# Fitting a minibinder to the loops of a bacterial RidA family protein

The surface this binder covers on its target, a bacterial RidA family protein, is made almost entirely of loops. One lies near the N-terminus, another about a third of the way along the chain, and a third near the C-terminus. They mix hydrophobic side chains with charged groups and exposed backbone.

Target sequence: MKRINTKKAPEAIGPYVQGVKFNNMIVTSGQLPINADVGIIESASVKEQTYRSLTNIKNILEEGGGQIKDIVKTTVYLQHMDDFAEMNEVYDEFFKGMQCPARTTVEVAKLPMDALVEIEAMAILEGEK

Starting binder, a helical protein of 84 residues: SPRRRRTAEEFVAFLERLLAGEDPSAVKADFYAWLDRNPDVAWRYEQNFKFVLHIPRHRDDLSPEEKKEAIRTAIRYTRARAAR

Modelled complex:
Amino acid sequence: MKRINTKKAPEAIGPYVQGVKFNNMIVTSGQLPINADVGIIESASVKEQTYRSLTNIKNILEEGGGQIKDIVKTTVYLQHMDDFAEMNEVYDEFFKGMQCPARTTVEVAKLPMDALVEIEAMAILEGEK
Amino acid sequence: SPRRRRTAEEFVAFLERLLAGEDPSAVKADFYAWLDRNPDVAWRYEQNFKFVLHIPRHRDDLSPEEKKEAIRTAIRYTRARAAR
């Protein structure tokens, strides 16, 4: 089992890793919409936060040898379910031209750092073993 | 809420001390004393504060002005979220 660590995604500053690879499977920690270059959440826009969280996932997967097209499952945690349509617009564009992963979307009581969105992903790398 | 706006400005004050060049260890000590008095806001501010402290330690490729701008952005984010 291999721990994934990249400077292109937010540093893990707690008791967790960015992602774990086992055989051809990669799972990521939940990705807050932190800009990894500066270590902060830059925007109060759910669209910009969704884009950032998905980009952090992409960078973790690429460090592990995967790609966005390899994602088979996402979980989207929303601070407010009323943000679903705006989140979904960005999510749809992010996976445009690909087979969509399975998805769960839920509203949560609280997200760290007052974030509006957090996303985690599971990928399976087929054809490269 | 008036309390959310007040605690947001109290959190911002810690970030402004870092911008002013105060010793990060002293600001950190005061921040955690503040969290002890306000345990219900830790979920909102603690991780944000930790990331801001790590900018000077882990981002050798950022200029001093870029590091200050990141702190200013964290202040703007905090205020924007408190206004909602």

All structures and binding changes here are computed predictions, and none is a measurement. Each round makes one mutation in the running best, which at first is the starting binder.

## Helices 3 and 4 and the loop between them

Q: Round 1 makes W43Y in the binder's helix 3. What follows from exchanging one aromatic ring for another?

A: The modelled interaction gets stronger, and W43Y is carried forward. Like tryptophan, Tyr43 rests against the target's Lys110 and Leu111 and forms a backbone-to-backbone hydrogen bond with its Met113. The smaller ring may fit more comfortably, but the unchanged contacts do not explain the gain.

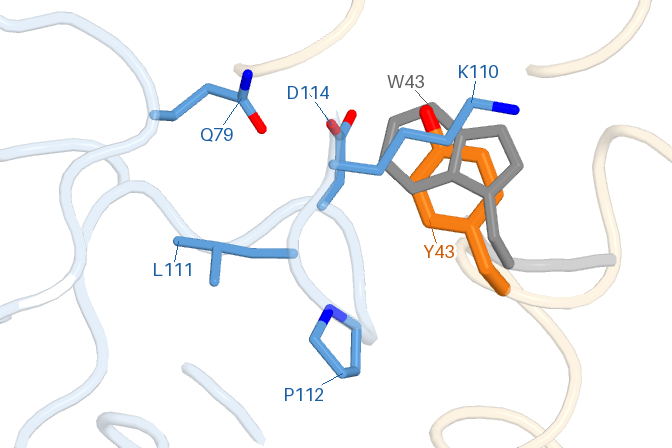
W43Y beside target Lys110, Leu111 and Pro112, with the old side chain gray, the new one orange and the target's residues blue. In every panel, a dashed line is a polar contact in that particular model; only those that persist from model to model count as bonds in the text.

Q: Round 2 tries Q47L, one turn further along helix 3. How does a hydrophobic side chain fare here?

A: It scores level with the running best, so Gln47 stays. Both glutamine and leucine lie against the target's Met113. Leucine is a natural partner for methionine, but glutamine's methylene groups may already serve as well.

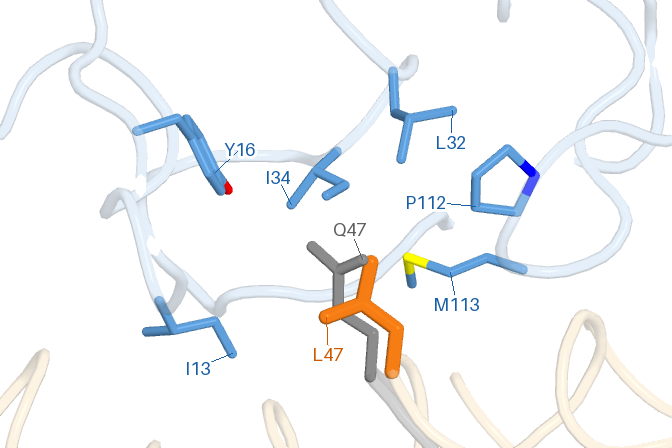
Q47L with target Ile13, Tyr16, Ile34 and Met113.

Q: Round 3 reverses a charge in the binder's connecting loop with R57D. What is the effect?

A: Predicted binding hardly moves, and the mutation is dropped. Neither arginine nor aspartate keeps a lasting hold on the target, which probably explains why the charge matters so little. Binder Gln47 and Lys50 gain contact with target Ile13, without any net benefit.

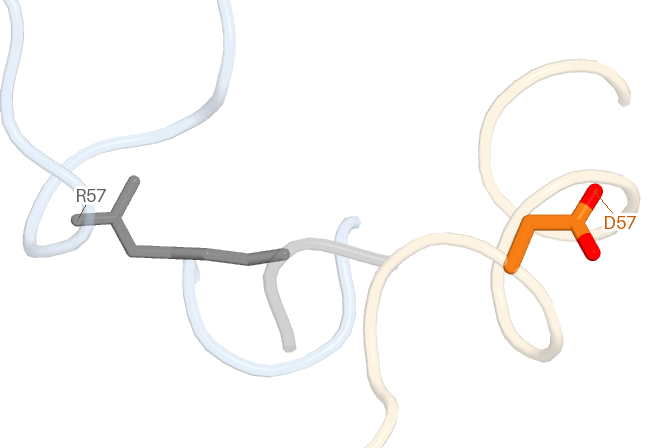
R57D, with the old binder laid onto the new pose and no target residue near enough to draw.

Q: In round 4, Y77L puts leucine into helix 4. How does it compare with tyrosine?

A: The modelled interaction gets much weaker, so Tyr77 remains. Tyrosine lies across the target's Ile41, Ser43 and Ala44 and hydrogen-bonds to the backbone of its Met113 and Asp114, linking two loops. Leucine, shorter and without a hydroxyl, meets target Ile40 and Glu42 instead. The binder settles into a different position, and new hydrogen bonds from its Tyr43, Gln47 and Arg81 do not make up the loss.

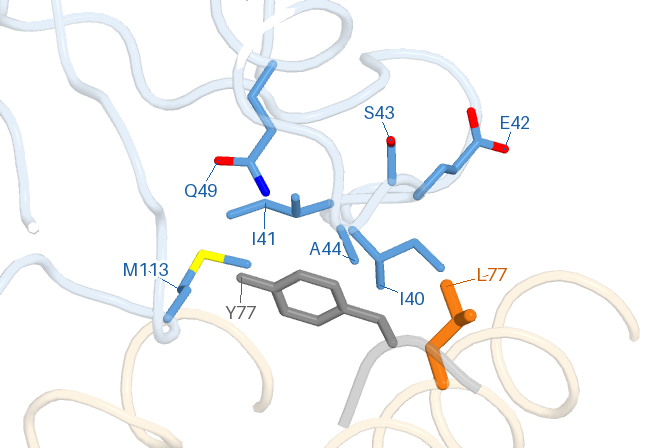
Y77L among target Ile40, Ile41, Glu42, Ser43, Ala44 and Met113.

## The connecting loop and its neighbouring helix

Q: Round 5 introduces I55P in the loop after helix 3. What does proline do there?

A: It is predicted to boost binding, and I55P joins W43Y in the running best. Neither residue at position 55 touches the target consistently in this comparison, so the changes lie elsewhere. Binder Pro56 gains contact with target Val38, Arg57 gains a backbone hydrogen bond to target Glu11, and Gln47 reaches target Ile13. Meanwhile, binder Asn48 lets go of target Met113, and Phe51 of target Ile34. Proline restricts backbone rotation and may hold the loop in a shape that presents its neighbours better.

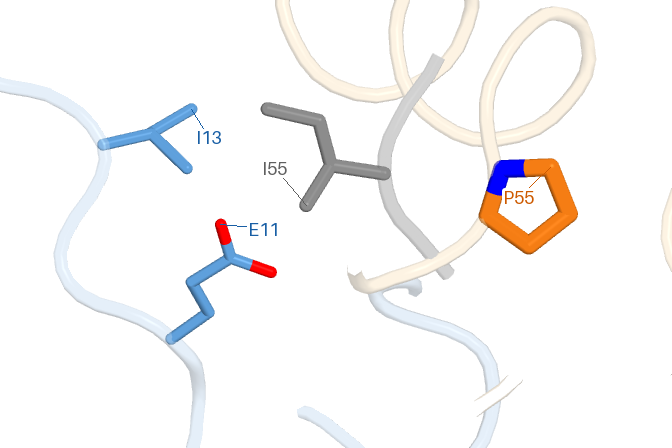
I55P near target Glu11 and Ile13.

Q: Round 6 applies Q47L again, now with Pro55 present. What happens in this setting?

A: The modelled interaction is essentially unchanged, and Gln47 is kept. Either side chain now touches both Ile13 and Met113 of the target. Even with these hydrophobic partners, a greasier residue brings no evident advantage.

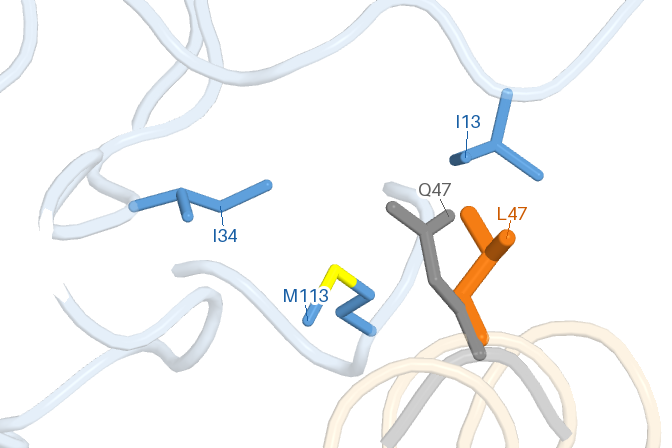
Q47L with target Ile13, Ile34 and Met113.

Q: Round 7 makes P56K in the connecting loop. How does a flexible, charged residue compare with proline?

A: The variant scores below the running best and is set aside. Pro56 sits against the target's Asp37 and Val38, whereas lysine finds no regular partner, despite the nearby acid. Hydrogen bonds from binder Arg57 to target Glu11 and from binder His58 to target Asp37 also vanish, although Asn48 regains target Met113. Proline probably provides both a compact contact surface and support for the loop's shape.

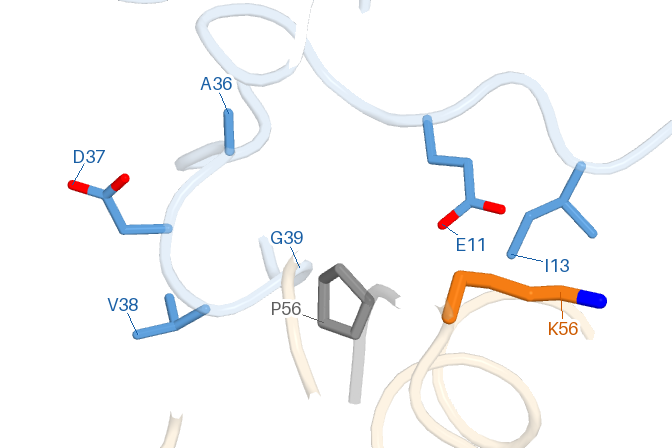
P56K with target Glu11, Asp37, Val38 and Gly39.

## Along the binder's helices

Q: Round 8 places an acid in helix 3 with Y43D. What is the result?

A: Predicted binding falls sharply, and Tyr43 stays. Aspartate preserves the backbone hydrogen bond with target Met113 but loses the contacts with target Lys110 and Leu111. Binder Arg57 also slips off target Glu11. An acid might seem suited to a lysine neighbour, yet no salt bridge appears, and the short, charged side chain seems a poor substitute for the ring's broad face.

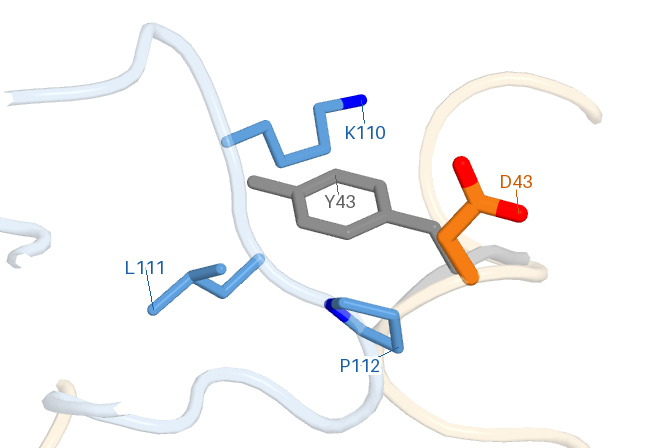
Y43D beside target Lys110, Leu111 and Pro112.

Q: Round 9 repeats Y77L, this time in the design carrying Pro55. How does it fare?

A: It scores far below the running best and is discarded. Leucine touches only the target's Glu42, giving up tyrosine's contacts and its hydrogen bonds to the target backbone. One turn away, binder Arg81 loses its salt bridge with target Asp114 and its contacts with target Ala44 and Leu116. Tyr77 may therefore help position its neighbour as well.

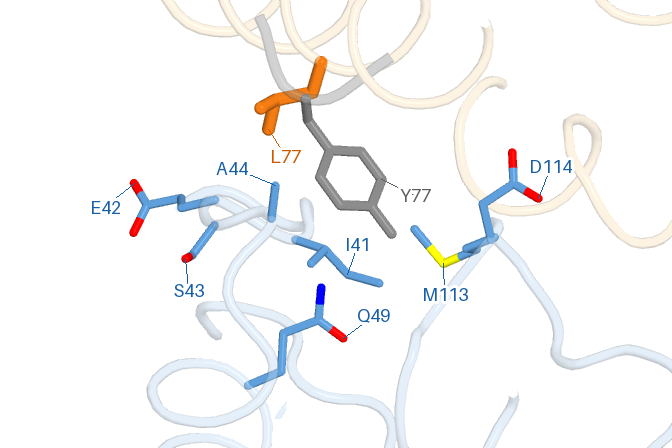
Y77L with target Ile41, Glu42, Ser43, Ala44, Met113 and Asp114.

Q: Round 10 reverses a charge in helix 4 with R81E. What does the model predict?

A: The mutation is predicted to diminish binding greatly, so Arg81 is retained. Arginine lies against the target's Ala44, Asp114 and Leu116, and engages Asp114 through both a salt bridge and a hydrogen bond to its backbone. Glutamate only grazes these residues and target Gln49, and its negative charge probably repels Asp114. Binder Arg84 picks up target Leu116, but this does not compensate.

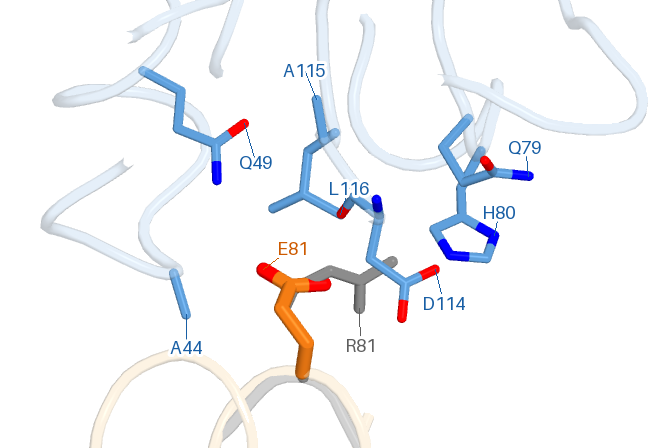
R81E near target Ala44, Gln49, Asp114 and Leu116.

Q: Round 11 tries Y43V. How does a small hydrophobic residue do at this helix 3 position?

A: The modelled interaction gets far weaker, leaving the running best as it is. Valine keeps the backbone hydrogen bond to target Met113 and still touches target Lys110, but meets Pro112 in place of Leu111. Binder Arg57 again loses contact with target Glu11. Hydrophobicity alone appears insufficient without the reach of a ring.

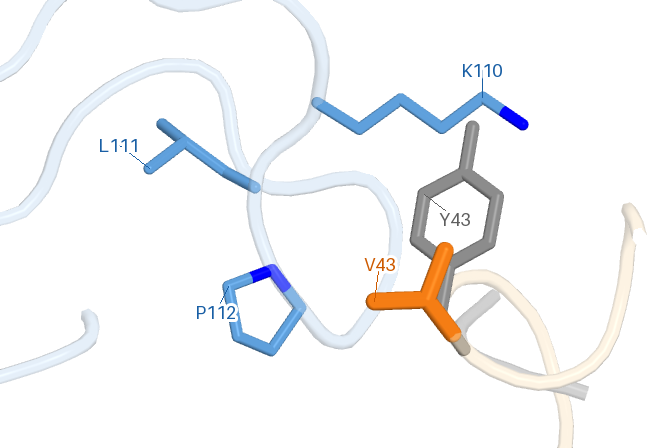
Y43V beside target Lys110, Leu111 and Pro112.

Q: Round 12 lengthens an acidic side chain in helix 3 with D40E. Does the extra methylene matter?

A: The two designs score about alike, and binder Asp40 stays. Neither acid makes a persistent contact with the target. The salt bridge between binder Arg44 and target Asp114 disappears at no clear cost, suggesting that this particular pairing contributes little.

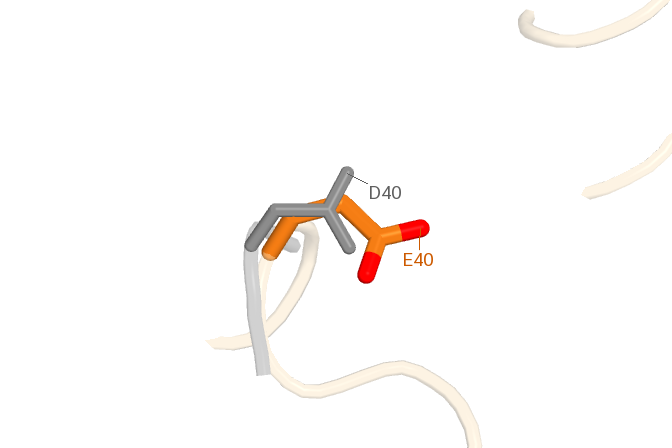
D40E, with no target residue close enough to be shown.

Q: Round 13 tests Y43I. What comes of an aliphatic side chain a little larger than valine?

A: A large loss of binding is predicted, and Tyr43 is kept. Isoleucine retains the backbone hydrogen bond to target Met113 but trades the target's Lys110 and Leu111 for Pro112. Binder His58 also loses its hydrogen bond to target Asp37. Aspartate, valine and isoleucine all miss Leu111, which both aromatic residues reach, so a broad ring is the likely requirement.

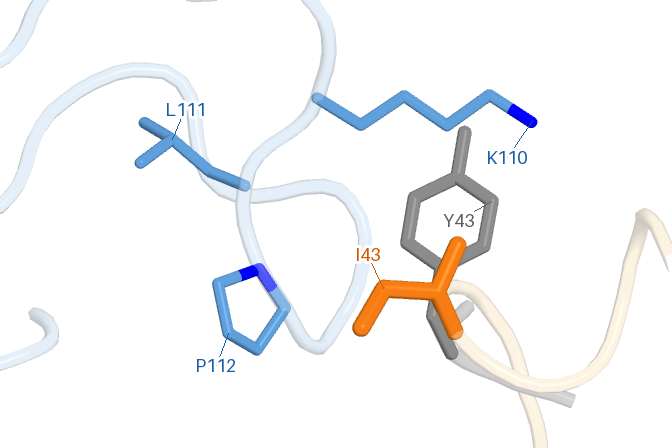
Y43I beside target Lys110, Leu111 and Pro112.

## From the end of helix 3 into helix 4

Q: Round 14 makes F51R late in helix 3. What happens when a charged chain replaces a hydrophobic ring?

A: The modelled interaction gets stronger, and F51R enters the running best. Phenylalanine touches the target's Ile13 and Gly39. Arginine keeps these, extends to target Ile34 and Met113, and hydrogen-bonds to target Tyr16 and the backbone of Glu11. Its long aliphatic stem seems to suit the hydrophobic residues while its tip reaches polar partners that phenylalanine cannot use.

Nearby, binder Asn48 gains contact with target Met113 and a hydrogen bond to its backbone. Binder Arg59 now bonds to the backbone of target Asp37, while His58 loses its bond to that residue.

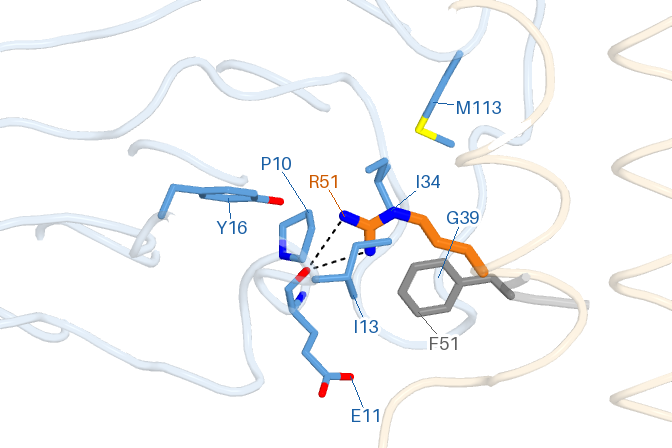
F51R among target Glu11, Ile13, Tyr16, Ile34, Gly39 and Met113.

Q: Round 15 shortens a side chain in the connecting loop with R59V. Where does that leave the design?

A: It scores below the running best, so Arg59 remains. Arginine hydrogen-bonds to the backbone of target Asp37, whereas valine merely leans on that residue. Binder Pro56 moves from target Val38 to Glu11, and binder Arg84 gains a salt bridge with target Asp83. The lost hydrogen bond and altered loop contacts plausibly outweigh that gain.

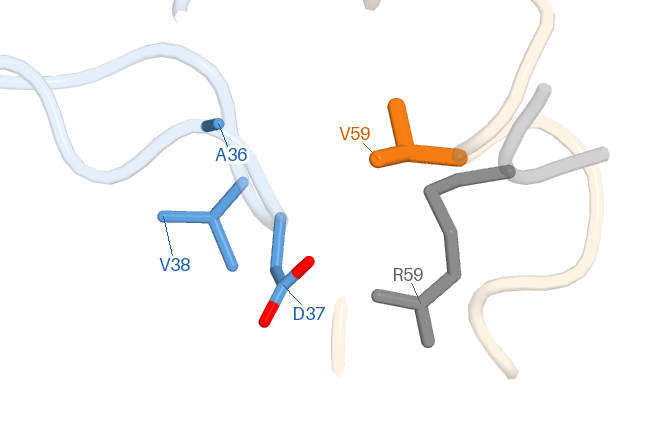
R59V next to target Ala36, Asp37 and Val38.

Q: Round 16 makes R81Q in helix 4. How does a neutral polar residue compare with arginine?

A: The mutation is predicted to diminish binding and is not kept. Glutamine preserves the contacts with target Ala44 and Asp114 and the hydrogen bond to the latter's backbone, but loses the salt bridge and target Leu116. Binder Arg84 reaches target Leu116 and Asp83, and Tyr77 gains contact with target Asp114, without restoring the balance. The loss is milder than with glutamate, consistent with a preference for a long, positive side chain.

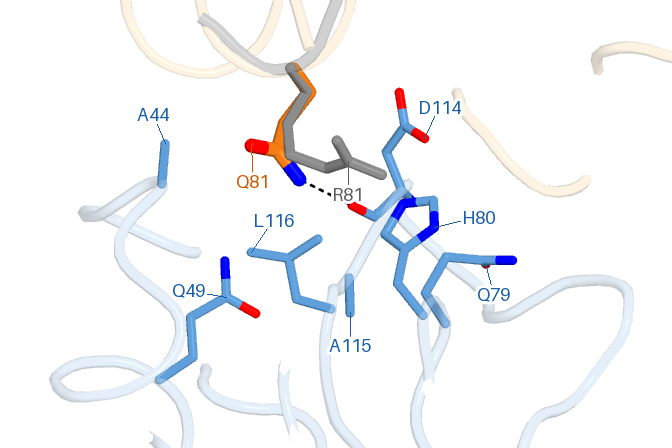
R81Q near target Ala44, Gln49, Asp114 and Leu116.

## What this surface wants

The best design carries W43Y + F51R + I55P. It scores far above the starting binder, and its interface is predicted with confidence.

Final sequence: SPRRRRTAEEFVAFLERLLAGEDPSAVKADFYAWLDRNPDVAYRYEQNFKRVLHPPRHRDDLSPEEKKEAIRTAIRYTRARAAR

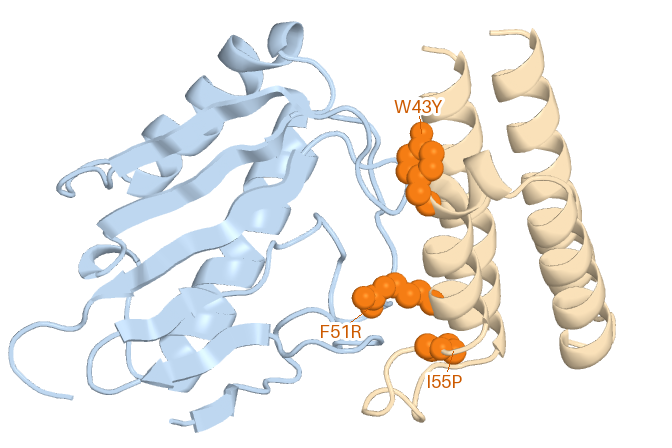
The whole final complex, with the target pale blue, the binder pale orange and the side chains that differ from the start as orange spheres.

The predictions favor a binder that combines close side-chain contact with hydrogen bonds to the target's exposed loop backbone. Binder position 43 needs an aromatic ring, preferably tyrosine, against target Lys110 and Leu111. Tyrosine at binder position 77 links the target's Ile41–Ala44 stretch to the backbone of Met113 and Asp114, and arginine at 81 complements the charge of Asp114. At binder position 51, arginine serves both the hydrophobic patch around target Ile13 and the polar groups of Glu11 and Tyr16.

In the binder's connecting loop, the predictions favor prolines at 55 and 56, and arginine at 59 to reach the backbone of target Asp37. Positions 40, 47 and 57 tolerate the replacements tried. They argue against acidic or branched aliphatic residues at binder position 43, leucine at 77, lysine at 56, valine at 59, and removing or especially reversing the positive charge at 81.